Designing a minibinder against phosphopantetheine adenylyltransferase

Target, from Spirochaetota: MPTALYPGSFDPITMGHIDIIRRASQIFDDLVIGVIHNPNKKSLFSLEKRKEMVREFLKDDKINAKVVSFEGLLVNFVKENKIKVIIRGLRATTDFEYELTLSLMNKELYPEQETIFLMASSQYSFVSSNLMKEVFNYNGDISKYVPPKVLEEMKKLKQ

Starting binder, 94 residues: GRVRIERIRRAYTDEASFERVTYENGSSITVINDEGQIFILLRSPEGERRVIAALDDDEAVERAIREALRFLREHGGDDDQLEAVEIAVRLVRQ

The binder lays a five-stranded sheet against a target helix bearing Y98, T101, L102, M105 and L109, with the target's L73 and L74 alongside. Charged target residues border this patch, among them K41, R88, D95, E97 and E108. All structures and binding outcomes here are computed, and none is measured. Each step edits the best design so far, called the reference, and is compared with it.

Step 1. R20K+D34K+G36L is annotated as strongly affinity-reducing in the prediction. In the reference, binder R20 and D34 form salt bridges with target E97 and R88, while loop residue G36 grazes target N38. The variant has no reliable pose, so its contacts cannot be read. Lysine facing R88 may be repelled, but no edit is isolated, and all are dropped.

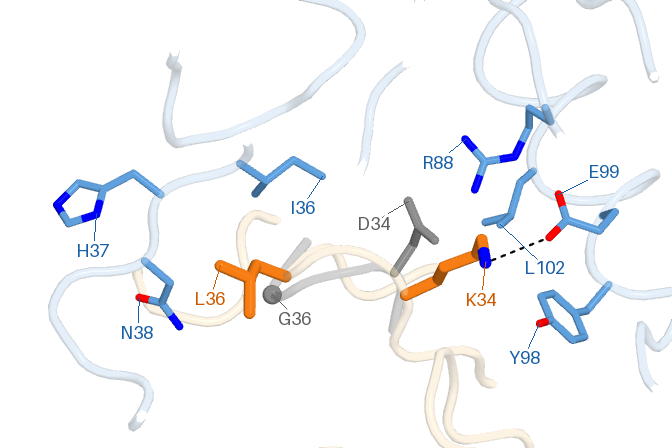
D34K and G36L near target N38, R88 and Y98, with old side chains gray, new ones orange and target residues blue. Here and below, any dashes link polar atoms that lie close in one sampled model; the text follows the consensus of the predictions, so the two can differ.

Step 2. With R9Y+A16S+R49M, the binder is predicted to grip the target about the same. Y9, on strand 1, trades salt bridges to target D95 and E97 for a hydrogen bond to D95. S16 still rests on target Y98, and M49 gives up a salt bridge to target E108. These bridges seem dispensable, and the reference stands.

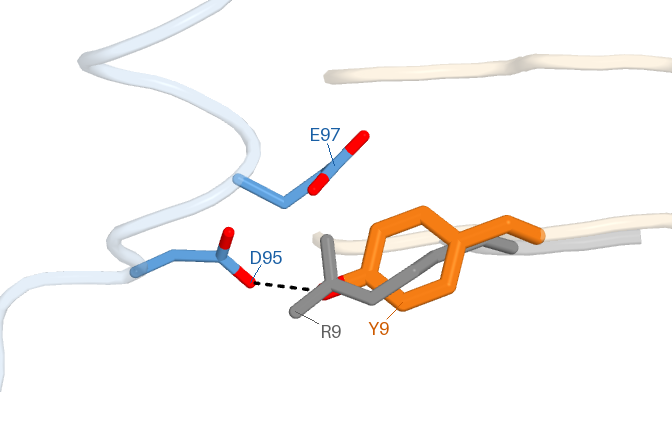
R9Y with target D95 and E97.

Step 3. Per the model, L41M probably enhances recognition of the target. Both side chains pack from strand 4 against target M105, so the contacts alone do not explain the gain. Flexible, unbranched methionine may simply fit more closely. L41M enters the reference.

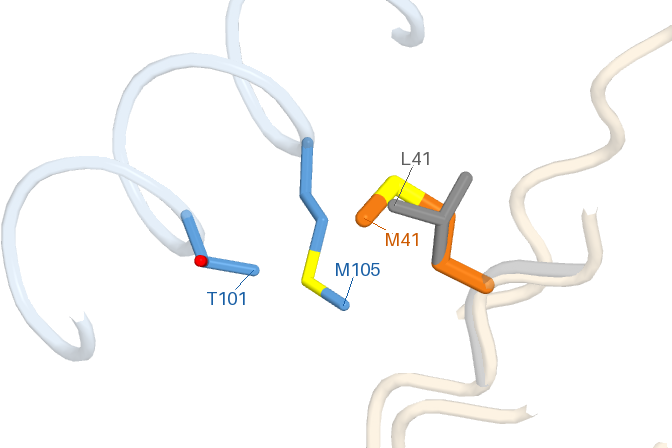
L41M with target T101 and M105.

Step 4. A53L on the target is a probable large impairment. Alanine on strand 5 touches target L73, and leucine also reaches V75 and L109. Elsewhere, binder D14 loses a backbone hydrogen bond to target N130. The added bulk may wedge the partners apart despite the extra contacts, and alanine stays.

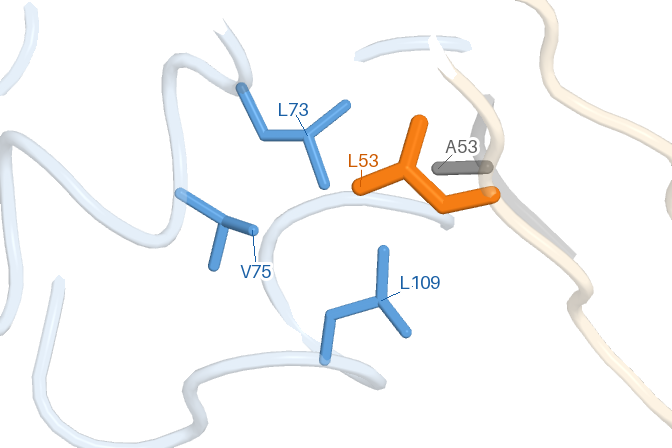
A53L with target L73, V75 and L109.

Step 5. Binding-wise, the I32Q+A54M+D56H variant is predicted to be severely impaired. Binder I32, on strand 3, covers target Y98, T101, L102 and M105, whereas glutamine keeps only Y98 and M105. Binder T30 also loses M105. M54 hardly meets target L73, and H56 gains packing on target N40. A polar amide on this greasy patch is the likeliest cause, though it is not tested alone. All three edits are discarded.

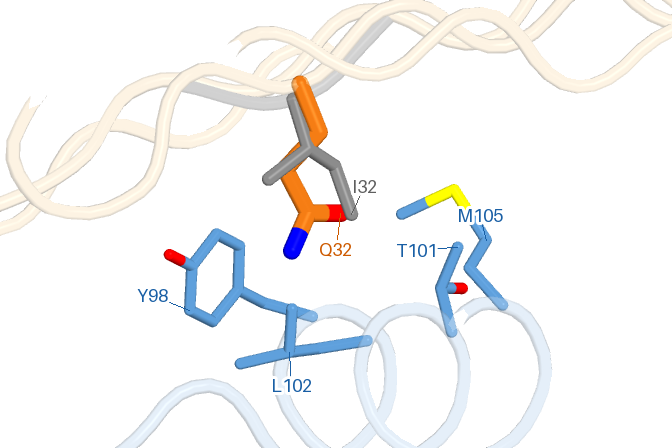
I32Q with target Y98, T101, L102 and M105.

Step 6. The computed annotation for Q37L is strongly affinity-reducing. Glutamine on strand 4 packs against target L73 and L74 and hydrogen-bonds to the L74 backbone. Leucine keeps only L73, which binder L55 now loses. Despite its hydrophobic neighbours, this position appears to need a polar tip, so Q37 remains.

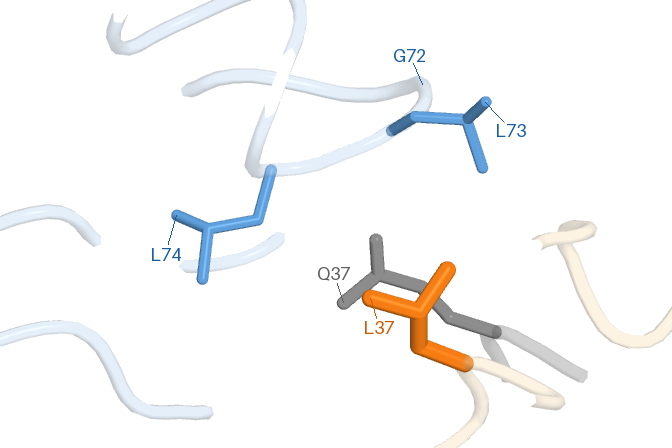
Q37L with target G72, L73 and L74.

Step 7. With D34E, the modelled grip is about the same. The longer acid on strand 3 keeps the salt bridge to target R88, the hydrogen bond to Y98 and the packing on L102, losing only packing on Y98. Similar chemistry plausibly does a similar job, and the reference is unchanged.

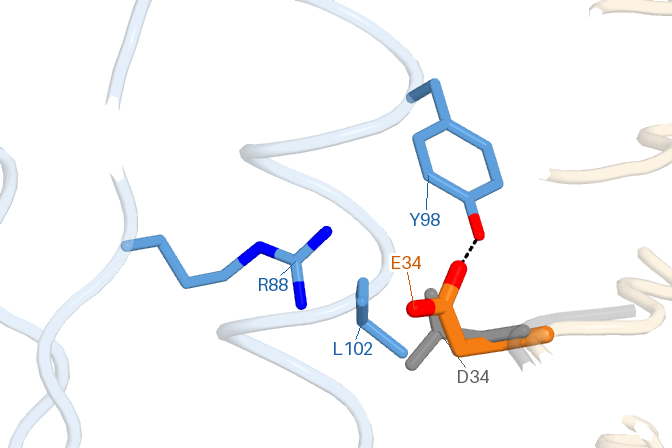
D34E with target R88, Y98 and L102.

Step 8. Per the model, R49H probably leaves recognition intact. In the current reference, this strand 5 arginine only brushes target E108, while histidine hydrogen-bonds to it. A bond at the rim may be worth little because water competes for it. The edit is not kept.

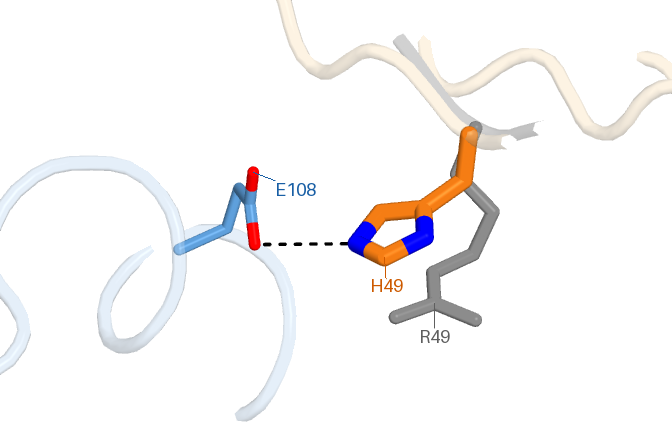
R49H with target E108.

Step 9. I32L on the target is a probable improvement. Leucine covers the same target residues as isoleucine: Y98, T101, L102 and M105. Next door, binder N33 gains a backbone hydrogen bond to Y98, while binder D14 loses a hydrogen bond to target S128. Moving the side-chain branch outward may seat strand 3 better. I32L joins L41M in the reference.

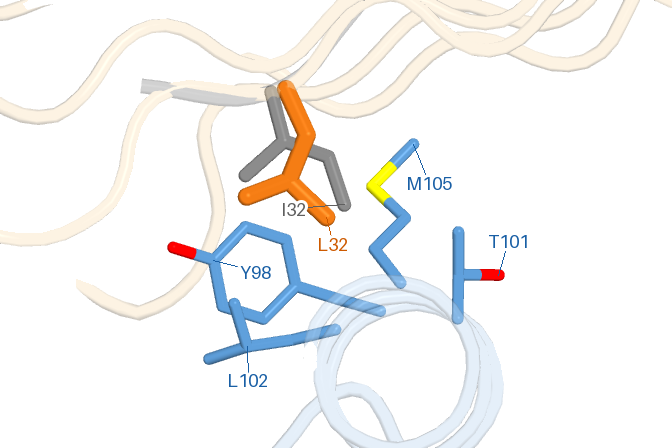
I32L with target Y98, T101, L102 and M105.

Step 10. Binding-wise, E15D+L32F+A53N is predicted to be heavily impaired. The shorter D15 loses its loop's salt bridge to target R91. F32 keeps leucine's partners, but binder F18, T30 and N33 lose contacts with that helix. N53 reaches target L109, as leucine did in step 4. Binder E35 and Q37 gain hydrogen bonds to the target backbone, evidently too little to compensate. Crowding at 32 or 53 is plausible, but the causes cannot be separated, and nothing is retained.

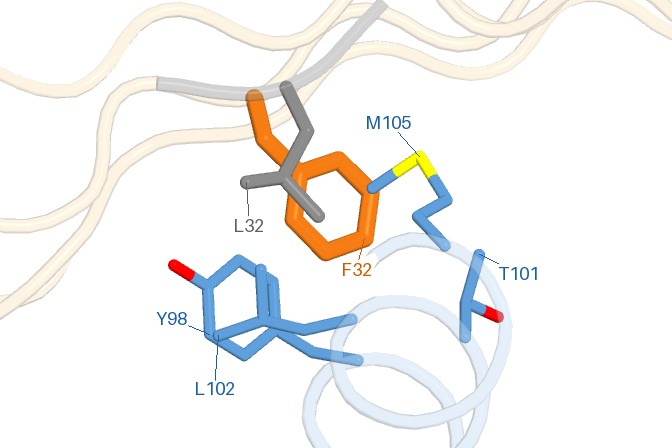
L32F with target Y98, T101, L102 and M105.

Step 11. F39L is annotated as affinity-neutral in the prediction. Phenylalanine on strand 4 spans target L102, M105 and L109, while leucine touches only M105. Binder D34 also loses its hydrogen bond to target Y98. The contacts do not explain why these losses cost so little. The reference holds.

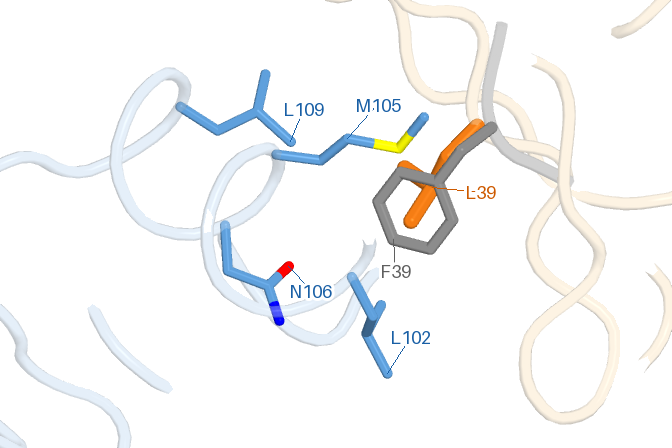
F39L with target L102, M105 and L109.

Step 12. With Q37E, the binder is expected to grip about as well. Glutamate loses packing on target L74 but keeps L73 and the hydrogen bond to the L74 backbone. Read beside step 6, this suggests that the hydrogen bond is what counts here. The reference keeps glutamine.

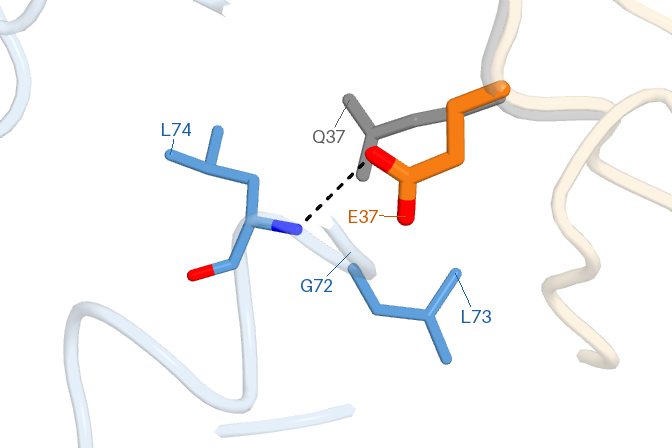
Q37E with target G72, L73 and L74.

Step 13. Per the model, A16G+D34F+F39L probably enhances recognition. F34 gives up the salt bridge to target R88 and the hydrogen bond to Y98, packing instead on I36, R88 and L102. An aromatic ring can suit both aliphatic neighbours and arginine's flat face. G16, on strand 2, largely withdraws from target D95 and Y98, and L39 again touches only M105. Binder T13 now meets Y98 and D14 bonds to target S128 and N130, while binder E15 and E35 lose their links to target R91 and S9. F39L was neutral alone, but the gain cannot be assigned to one edit. All three enter the reference.

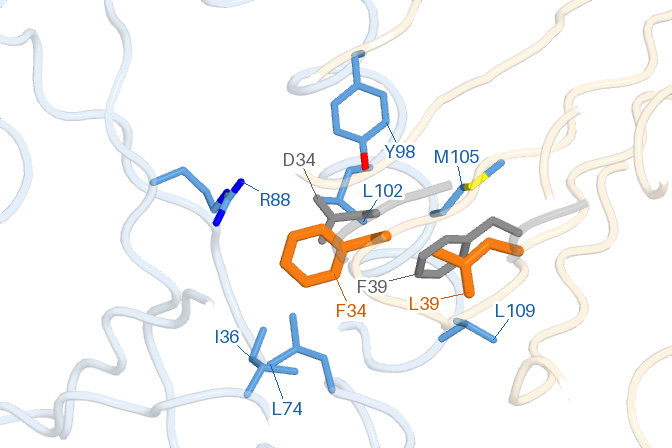
D34F and F39L with target I36, R88, L102 and M105.

Step 14. V51E on the target is a probable impairment. Valine on strand 5 packs against target M105, E108 and L109. Glutamate loses M105 and brings its negative charge close to E108. Repulsion and lost hydrophobic packing could both contribute, and valine stays.

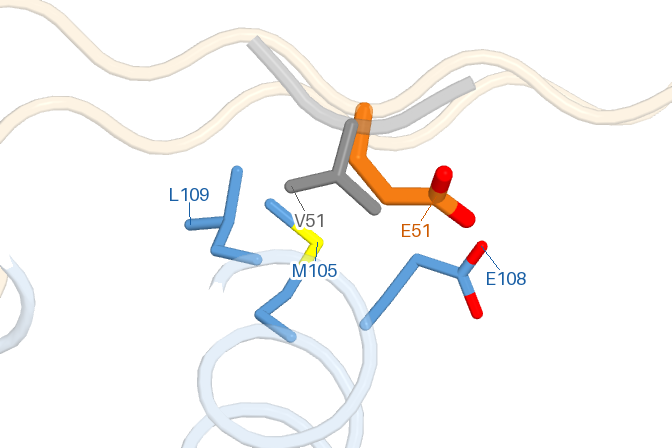
V51E with target M105, E108 and L109.

Step 15. Binding-wise, E15Y+F18L+E35Q is predicted to be essentially unchanged. Y15 gives up a salt bridge to target R88 but removes a like-charge approach to E99, hydrogen-bonding to it and packing on Y98. L18, on strand 2, exchanges target E97 for T101, and Q35 loses its loop's salt bridge to target K41. Gains and losses may cancel, and the reference stands.

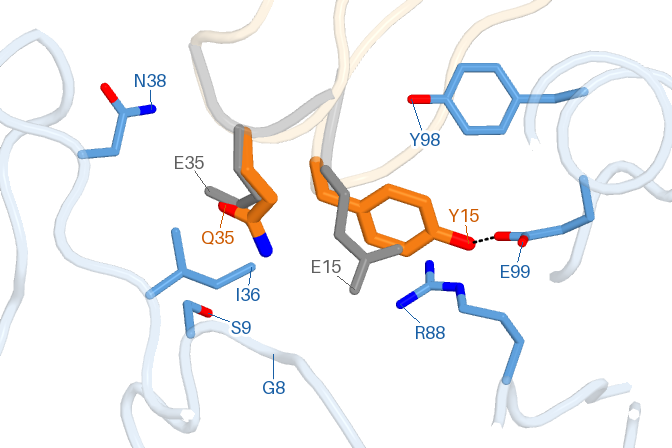
E35Q and E15Y with target I36, N38, Y98 and E99.

The best design comes from step 13 and carries A16G+I32L+D34F+F39L+L41M. It is predicted to bind far better than the start, with a confidently modelled interface.

Final binder: GRVRIERIRRAYTDEGSFERVTYENGSSITVLNFEGQILIMLRSPEGERRVIAALDDDEAVERAIREALRFLREHGGDDDQLEAVEIAVRLVRQ

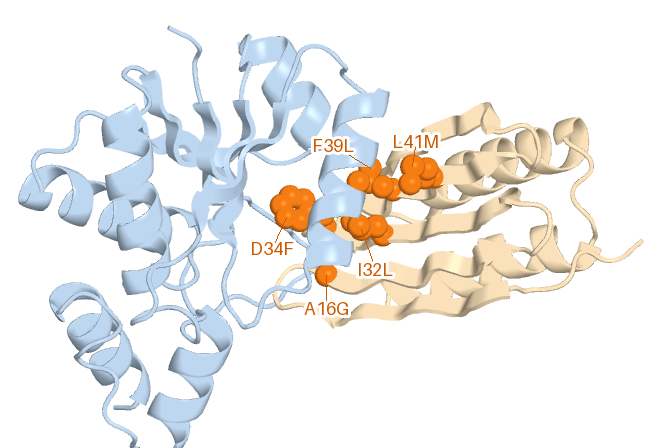
The final complex, with the target pale blue, the binder pale orange and side chains that differ from the start as orange spheres.

The predictions favor a closely fitted hydrophobic face over the target's Y98 to L109 stretch: leucine at binder position 32, methionine at 41, valine at 51, and leucine or phenylalanine at 39. Position 37 needs a hydrogen-bonding side chain, glutamine or glutamate, for the backbone of target L74. Position 34, facing target R88, accepts an acid or, in the best design's company of G16 and L39, phenylalanine. Charged contacts from binder positions 9, 35 and 49 look negotiable.

The predictions argue against bulk at binder position 53, leucine at 37, and an acid at 51 beside target E108. Glutamine or phenylalanine at 32 and lysine at 34 are also suspect, though each appears only alongside other edits.